# Nanobody design against a KTSC domain-containing protein

The target is a KTSC domain-containing protein from Salisediminibacterium.

Target sequence: MEQTTIRDGYFDHLKFDDSNKQLHVRFSSGKYFLHYEVNKFDYIGLLSSSQMRRYYEDTILKKYPPEDMKN

Starting nanobody, numbered sequentially along the chain: QVQLVESGGGLVRPGGSLRLSCAASGSVFKVLNMGWYRQAPGKQRELVARIYNGDLTAYADSVKGRFTISRDNAKNAVYLQMNSLKPEDTAVYYCNAVVRGGVMLEYWGQGTQVTVSS

In silico complex, binder last:
């Protein structure tokens, strides 16, 4: 599992579990979403984007509906 | 189309440090990001660290705080500074590059051995 600290006012950090294809998103608000069946290259695309929030909202949220972990 | 050459591996005592280097050549303008993986005997290859454009970095939980990935864009090179090494860090370390094309492709180096032993 890899972890990336963002802290850009929207994201706090991301964790990606390549073995299970799961993307964990902790937001600056404290919200926590878990995305299932996430393709590795969509995750890499997110982190390679110059506008990570837009990529996340336009690609990840639409393609991989999250579970709100409410923790 | 991209060749990766690692260097810097070796034998070191627990608590010691090593610095790995990886240079990319060939079609380097297509490289999106570079990173390091490792594989210990009997285990699956695992991510160690990756660096993206804009110097955003990702680390495996097991190395965070001890290892630092960095790059030199002019040389198309990536480095892994490994501090506070433990016997558990013993593995072959592989340089990895992800390249943009019609589809994304991965390229791997040949690997460099890191051994942490008394």
């Amino acid at each position: 599992m890899e972890q990336t600290t963002i802290r850009d006012g929207y994201f706090d950090h991301l964790k990606f579990d390549d073995s299970n294809k799961q993307l964990h998103v902790r937001f600056s608000s404290g919200k926590y979403f878990l995305h299932y069946e996430v393709n590795k290259f969509d995750y890499i695309g997110l982190l390679s984007s110059s506008q990570m929030r837009r990529y996340y909202e336009d690609t990840i949220l639409k393609k991989y509906p999250p579970e709100d972990m409410k923790n | 189309q991209v060749q990766l050459v690692e260097s810097g591996g070796g034998l070191v005592r627990p608590g010691g440090s090593l610095r790995l280097s990886c240079a990319a050549s060939g079609s380097v303008f297509k490289v999106l990001n570079m990173g390091w993986y490792r594989q210990a005997p009997g285990k699956q290859r695992e991510l160690v660290a990756r660096i993206y454009n804009g110097d955003l970095t990702a680390y495996a939980d097991s190395v965070k705080g001890r290892f630092t990935i960095s790059r030199d864009n002019a040389k198309n090179a990536v480095y892994l500074q490994m501090n506070s090494l433990k016997p558990e860090d013993t593995a072959v370390y592989y340089c990895n590059a992800v390249v943009r094309g019609g589809v994304m492709l991965e390229y791997w180096g040949q690997g460099t051995q890191v051994t942490v032993s008394s």

All structures and effects on binding are a prediction model's estimates, presumably reasonable but not measured.

## The CDR2 face and its CDR1 neighbours

The first round makes Asn53Ser in the nanobody's CDR2, where the asparagine has no lasting contact with the target. By the model, the variant is less likely to bind, and the starting design remains the parent sequence. No reliable placement emerges, and the contacts do not explain why.

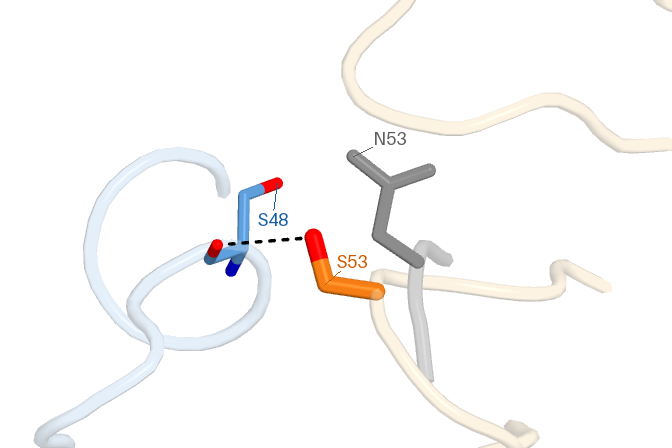
Asn53Ser near target Ser48, with the old side chain in gray, the new one in orange and the target in blue, as in all close-ups. Here and below, any dashes link polar atoms that lie close in one sampled model; the text follows the consensus of the predictions, so the two can differ.

Round 2 introduces Gly54Thr/Tyr59Leu. The glycine has no regular partner, while the tyrosine's backbone hydrogen-bonds to that of target Gln3. The model finds this pair more likely to bind, and both changes are kept. Thr54 hydrogen-bonds to the backbone of target Leu47 and rests against target Ser48, which binder Leu32 now also meets. Leu59 simply preserves the backbone bond, so threonine is the likelier contributor, although it is not tested alone.

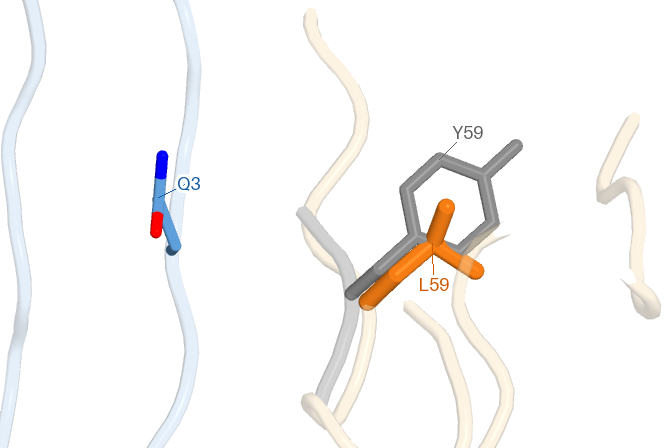
Tyr59Leu beside target Gln3.

Leu32Tyr, in round 3, replaces the CDR1 leucine lying against target Ser48. Predicted binding becomes less likely, and leucine stays. The model cannot place the variant with confidence, perhaps because the ring is too bulky beside the target helix.

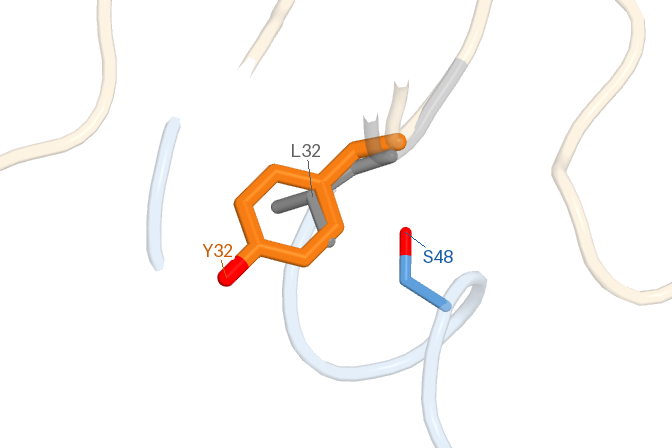
Leu32Tyr beside target Ser48.

Round 4 tries Ala58Glu at a CDR2 alanine that sits against target Glu2. The variant is far less likely to bind in the model and is discarded. No dependable complex is predicted, but a longer, negatively charged side chain could both crowd and repel the target's glutamate.

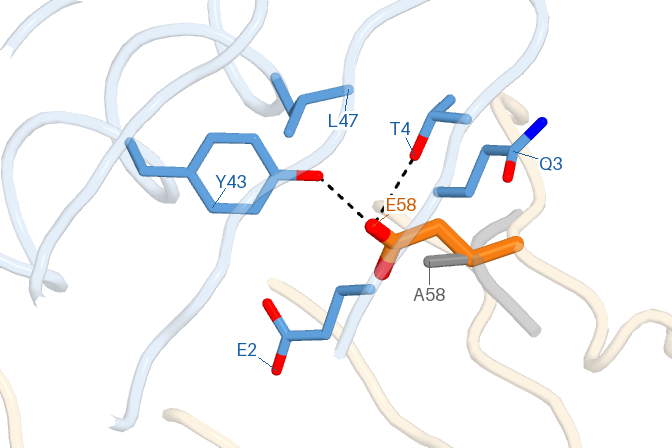
Ala58Glu among target Glu2, Gln3, Thr4, Tyr43 and Leu47.

In round 5, Tyr52Phe removes the hydroxyl from a CDR2 ring that contacts target Ile44 and Leu47. By the model, binding is far more likely, and this becomes the parent sequence. Phe52 keeps those partners and adds target Tyr43. Elsewhere, binder Leu32 reaches target Ile44, binder Tyr37 hydrogen-bonds to target Lys40, and binder Glu106 meets target Phe41. Burying a hydroxyl is costly without a good partner, so the plain ring probably settles more easily into this hydrophobic patch.

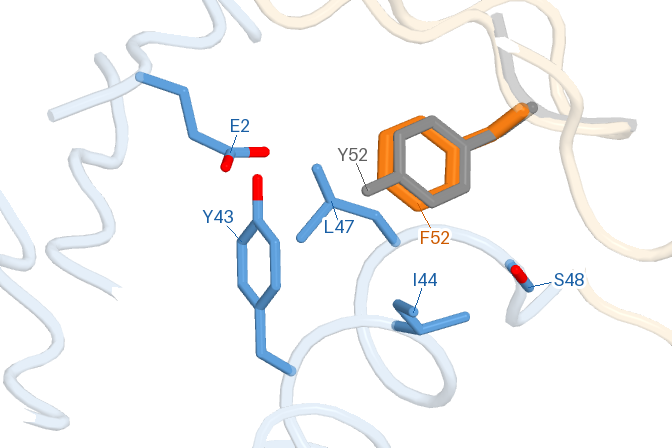
Tyr52Phe with target Glu2, Tyr43, Ile44, Leu47 and Ser48.

Phe52Ile/Thr54Met, in round 6, replaces both that ring and the threonine bonded to the backbone of target Leu47. The model rates the pair far less likely to bind, and neither change is retained. The complex is too uncertain to read. Isoleucine lacks a flat aromatic face and methionine lacks a hydroxyl, and either loss could be responsible.

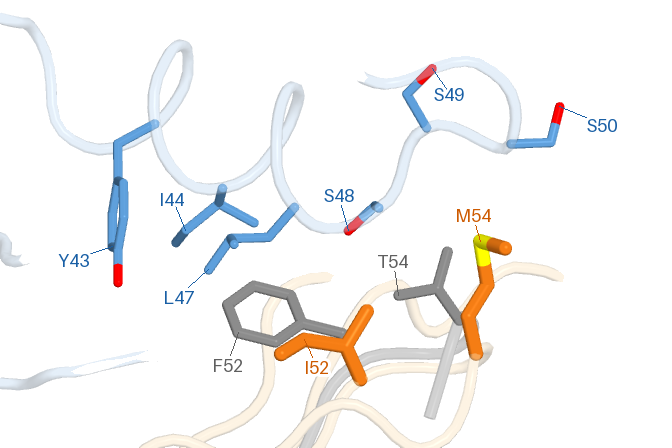
Phe52Ile/Thr54Met with target Tyr43, Ile44 and Leu47 through Ser50.

Round 7 makes Arg50Val in CDR2, where the arginine forms a salt bridge with target Glu2 but lies near the similarly charged target Lys40. The variant is predicted to be less likely to bind, so arginine remains. Valine makes no sustained contact, and binder Glu106 stops resting against target Phe41. The link to Glu2 apparently outweighs any repulsion from the lysine.

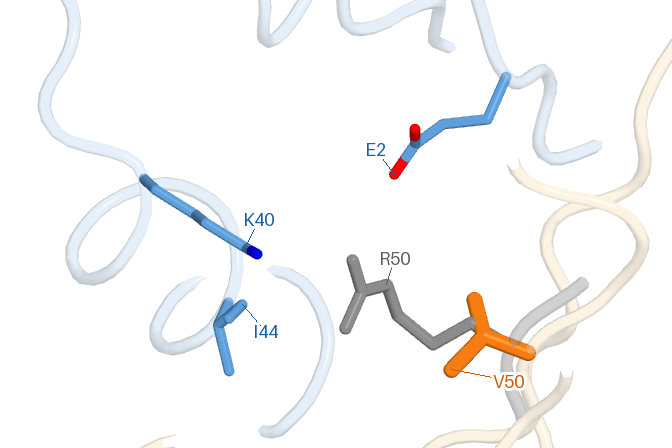
Arg50Val with target Glu2, Lys40 and Ile44.

Asn33Ala, in round 8, shortens a CDR1 residue that only grazes target Ile44. This design is far more likely to bind, according to the model, and becomes the parent sequence. Alanine's contact is just as light, while target Lys40 loses both its bond to binder Tyr37 and its closeness to binder Arg50. Removing a polar amide beside a hydrophobic surface may help, as may reduced repulsion, but the contacts do not fully explain so large a gain.

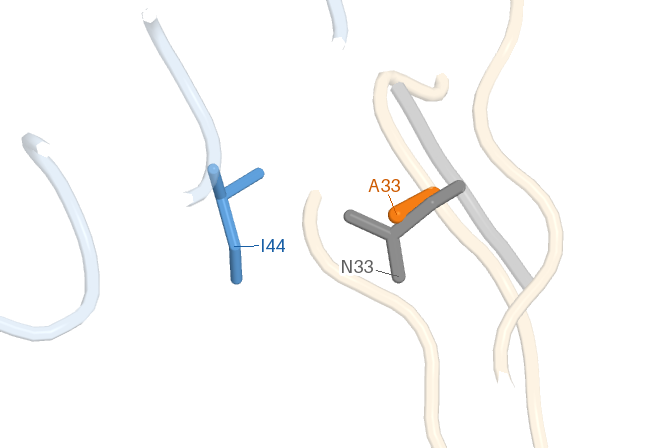
Asn33Ala beside target Ile44.

## The strand pairing and the surrounding loops

Round 9 introduces Thr57Glu at a CDR2 position whose backbone hydrogen-bonds to target Thr4. The modelled likelihood of binding is about the same, and the parent sequence stands. Glutamate keeps the bond, as expected of a contact that needs no particular side chain.

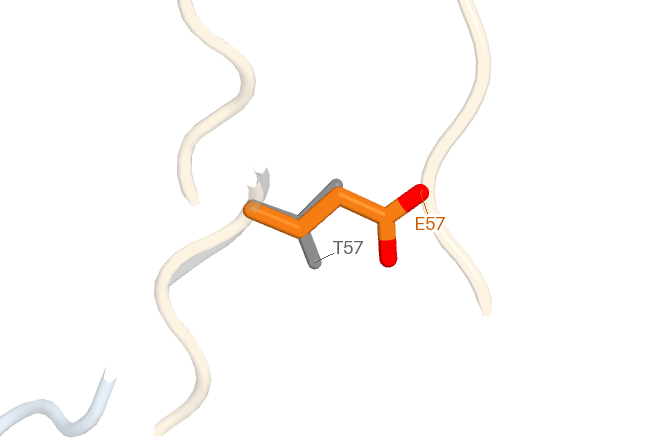
Thr57Glu, with no target residue near enough to draw.

Round 10 combines Ala58Arg/Leu59Phe, altering the alanine against target Glu2 and the leucine paired with the backbone of target Gln3. Binding is far less likely by the model, and the pair is dropped. Arg58 contacts target Glu2, Thr4 and Leu47 and hydrogen-bonds to target Thr4 and Tyr43. Phe59, however, loses the backbone pairing and merely brushes target Met1, while binder Arg50 again approaches target Lys40. The bulky Arg58 may pry the strands apart despite its added contacts, though phenylalanine could share the blame.

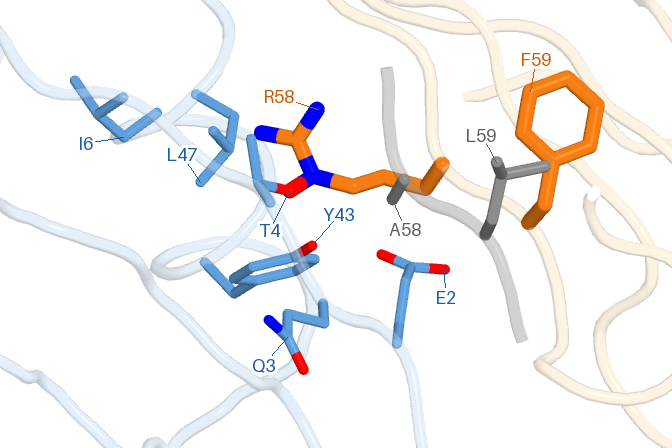
Ala58Arg/Leu59Phe with target Glu2, Gln3, Thr4, Ile6, Tyr43 and Leu47.

In round 11, Leu32Gln/Arg50Met replaces the leucine against target Ile44 and Ser48 and the arginine bridged to target Glu2. The model judges the result far less likely to bind, and it is set aside. Gln32 hydrogen-bonds to Ser48 but leaves Ile44, Met50 finds no stable partner, and binder Tyr37 regains its bond to target Lys40. These hydrogen bonds seem a poor exchange for hydrophobic contact and a salt bridge.

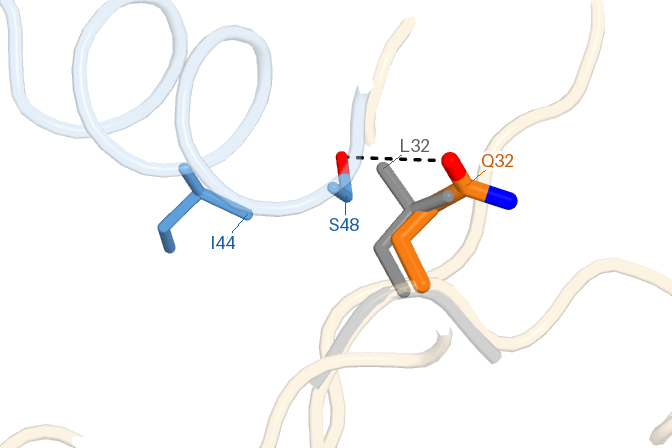
Leu32Gln with target Ile44 and Ser48.

Leu105Ala, in round 12, trims a CDR3 residue with no persistent target contact. The variant is about as likely to bind in the model and is not adopted. Alanine also lacks a partner, suggesting that this side chain lies outside the interface.

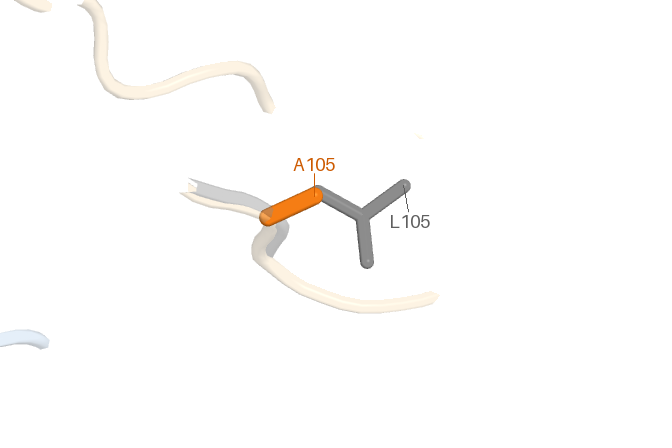
Leu105Ala, with no target residue within drawing range.

Round 13 makes Leu59Tyr, restoring the original residue opposite the backbone of target Gln3. The predicted chance of binding is essentially unchanged, and leucine is retained. The backbone bond persists, while target Lys40 bonds to binder Tyr37 and lies near binder Arg50. This indifference supports Gly54Thr as the useful change in round 2.

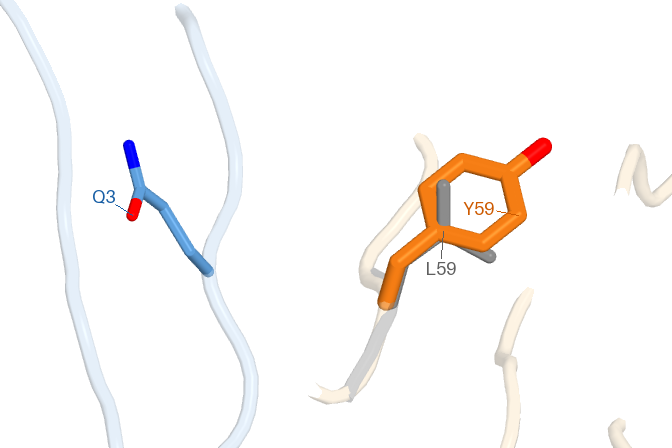
Leu59Tyr beside target Gln3.

Ala33Ser/Ala58Ser, in round 14, adds hydroxyls to the alanines that respectively skim target Ile44 and lie against target Glu2. By the model, binding is about equally likely, and both alanines stay. Ser33 still skims Ile44, and Ser58 keeps its contact with Glu2 while adding a hydrogen bond. Small size appears to matter more than polarity here.

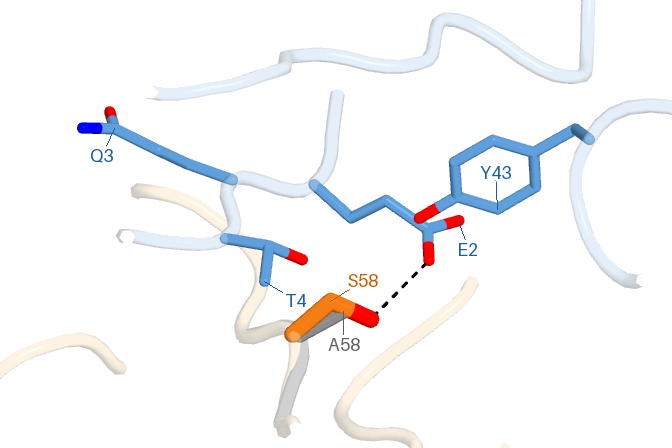
Ala58Ser with target Glu2, Gln3, Thr4 and Tyr43.

## The helix end and the region around target Glu2

Round 15 repeats Asn53Ser, now with the asparagine resting on target Ser48. The model sees about the same likelihood of binding, and the parent sequence is kept. Serine hydrogen-bonds to the backbone of Ser48, plausibly an even trade. The contrast with round 1 suggests that a change's effect depends on its neighbours.

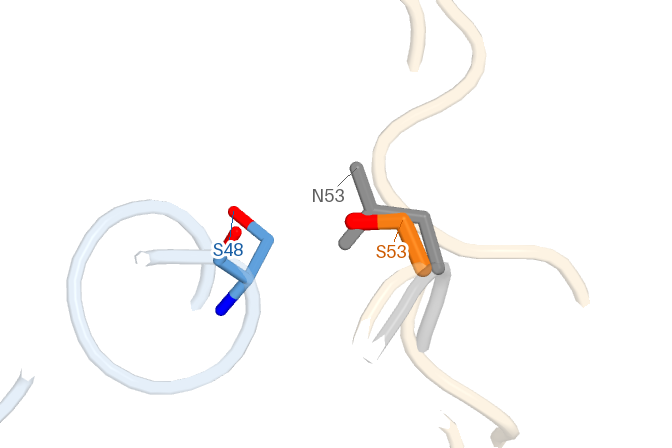
Asn53Ser beside target Ser48.

Round 16 tries Ala33Pro/Thr54Lys. The alanine lightly touches target Ile44, and the threonine engages target Ser48 and the Leu47 backbone. The variant is far less likely to bind, by the model, and is rejected. Pro33 presses against Ile44, but Lys54 holds no contact, binder Phe52 loses target Tyr43, and binder Leu56 loses target Met52. Losing threonine's hydrogen bond may loosen CDR2, or proline may distort the adjacent backbone.

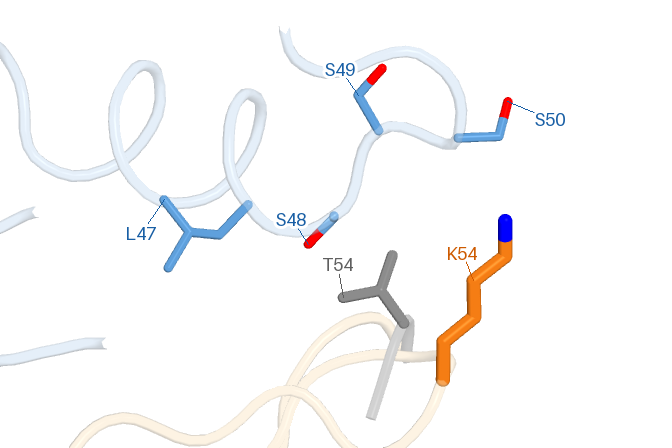
Thr54Lys with target Leu47, Ser48, Ser49 and Ser50.

Arg50His/Leu59Ser, in round 17, alters the residues salt-bridged to target Glu2 and backbone-paired with target Gln3. Modelled binding is roughly as likely as before, and neither change is carried forward. His50 touches and hydrogen-bonds to Glu2, and Ser59 maintains the pairing. Binder Ala33 sits more firmly on target Ile44, binder Tyr37 bonds to target Lys40, and the binder's framework Leu47 reaches target Asp18. A hydrogen bond can apparently stand in for the salt bridge in this setting.

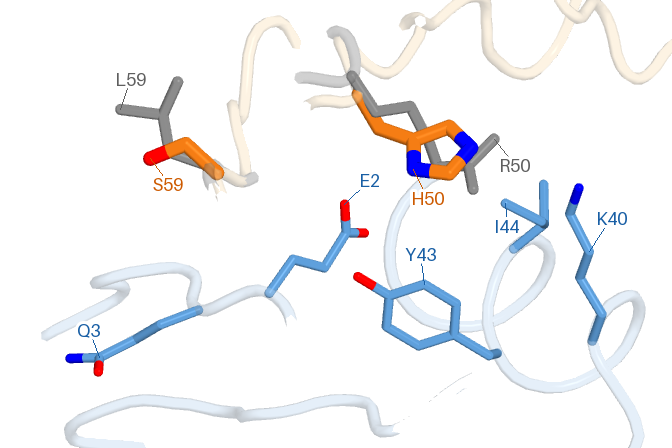
Arg50His/Leu59Ser with target Glu2, Gln3, Lys40, Tyr43 and Ile44.

In round 18, Thr54Gln/Leu56Ser replaces the threonine bonded to the target helix and a CDR2 leucine nestled among target Thr4, Leu47 and Met52. The model makes binding far less likely, leaving the parent sequence in place. Gln54 lies along target Ser48, Ser49 and Ser50 without the backbone bond, and Ser56 scarcely reaches Thr4 and Leu47. Both the missing bond and the reduced hydrophobic contact could contribute.

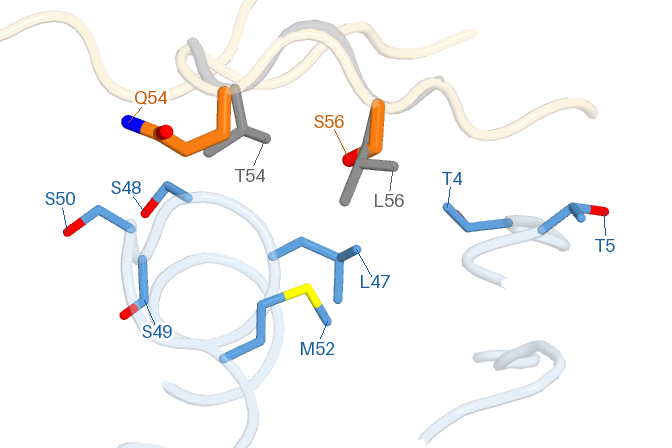
Thr54Gln/Leu56Ser with target Thr4, Thr5, Leu47 through Ser50, and Met52.

## The interface as a whole

The best design comes from round 8 and carries Asn33Ala/Tyr52Phe/Gly54Thr/Tyr59Leu. By the model, it is far more likely to bind than the starting nanobody, and its interface is predicted with confidence.

Final sequence: QVQLVESGGGLVRPGGSLRLSCAASGSVFKVLAMGWYRQAPGKQRELVARIFNTDLTALADSVKGRFTISRDNAKNAVYLQMNSLKPEDTAVYYCNAVVRGGVMLEYWGQGTQVTVSS

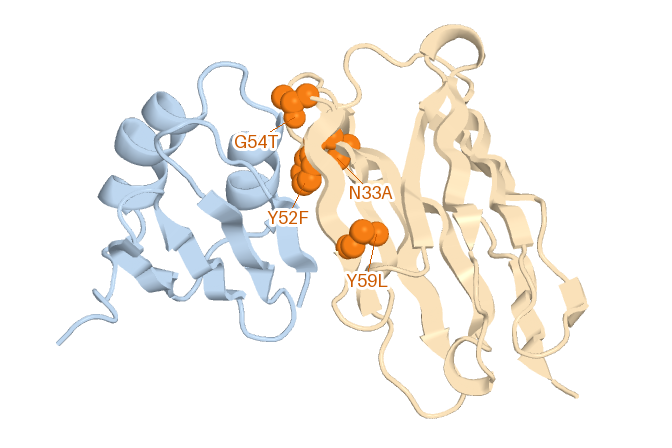
The final complex, with the target in pale blue, the binder in pale orange and side chains that differ from the start as orange spheres.

Along the target helix, the predictions favor phenylalanine at binder position 52, against target Tyr43, Ile44 and Leu47, with a small alanine or serine at binder position 33. They also favor leucines at binder positions 32 and 56 and a threonine at 54 that bonds to the helix backbone, although the evidence for 54 and 56 comes from paired changes. In CDR3, Val98, Met104 and Glu106 cover target Phe41, and Glu106 forms a salt bridge with target Lys40, but these positions are never varied.

Along the target's N-terminal strand, the predictions favor arginine or histidine at binder position 50 to engage target Glu2, a small residue at 58, and intact backbone bonds at 57 and 59, where side chains matter less. They disfavor large charged residues at 58, nonpolar replacements at 50, and tyrosine at 32 or 52. Added contacts do not appear to compensate when the strand pairing or the hydrophobic contact with the helix is lost.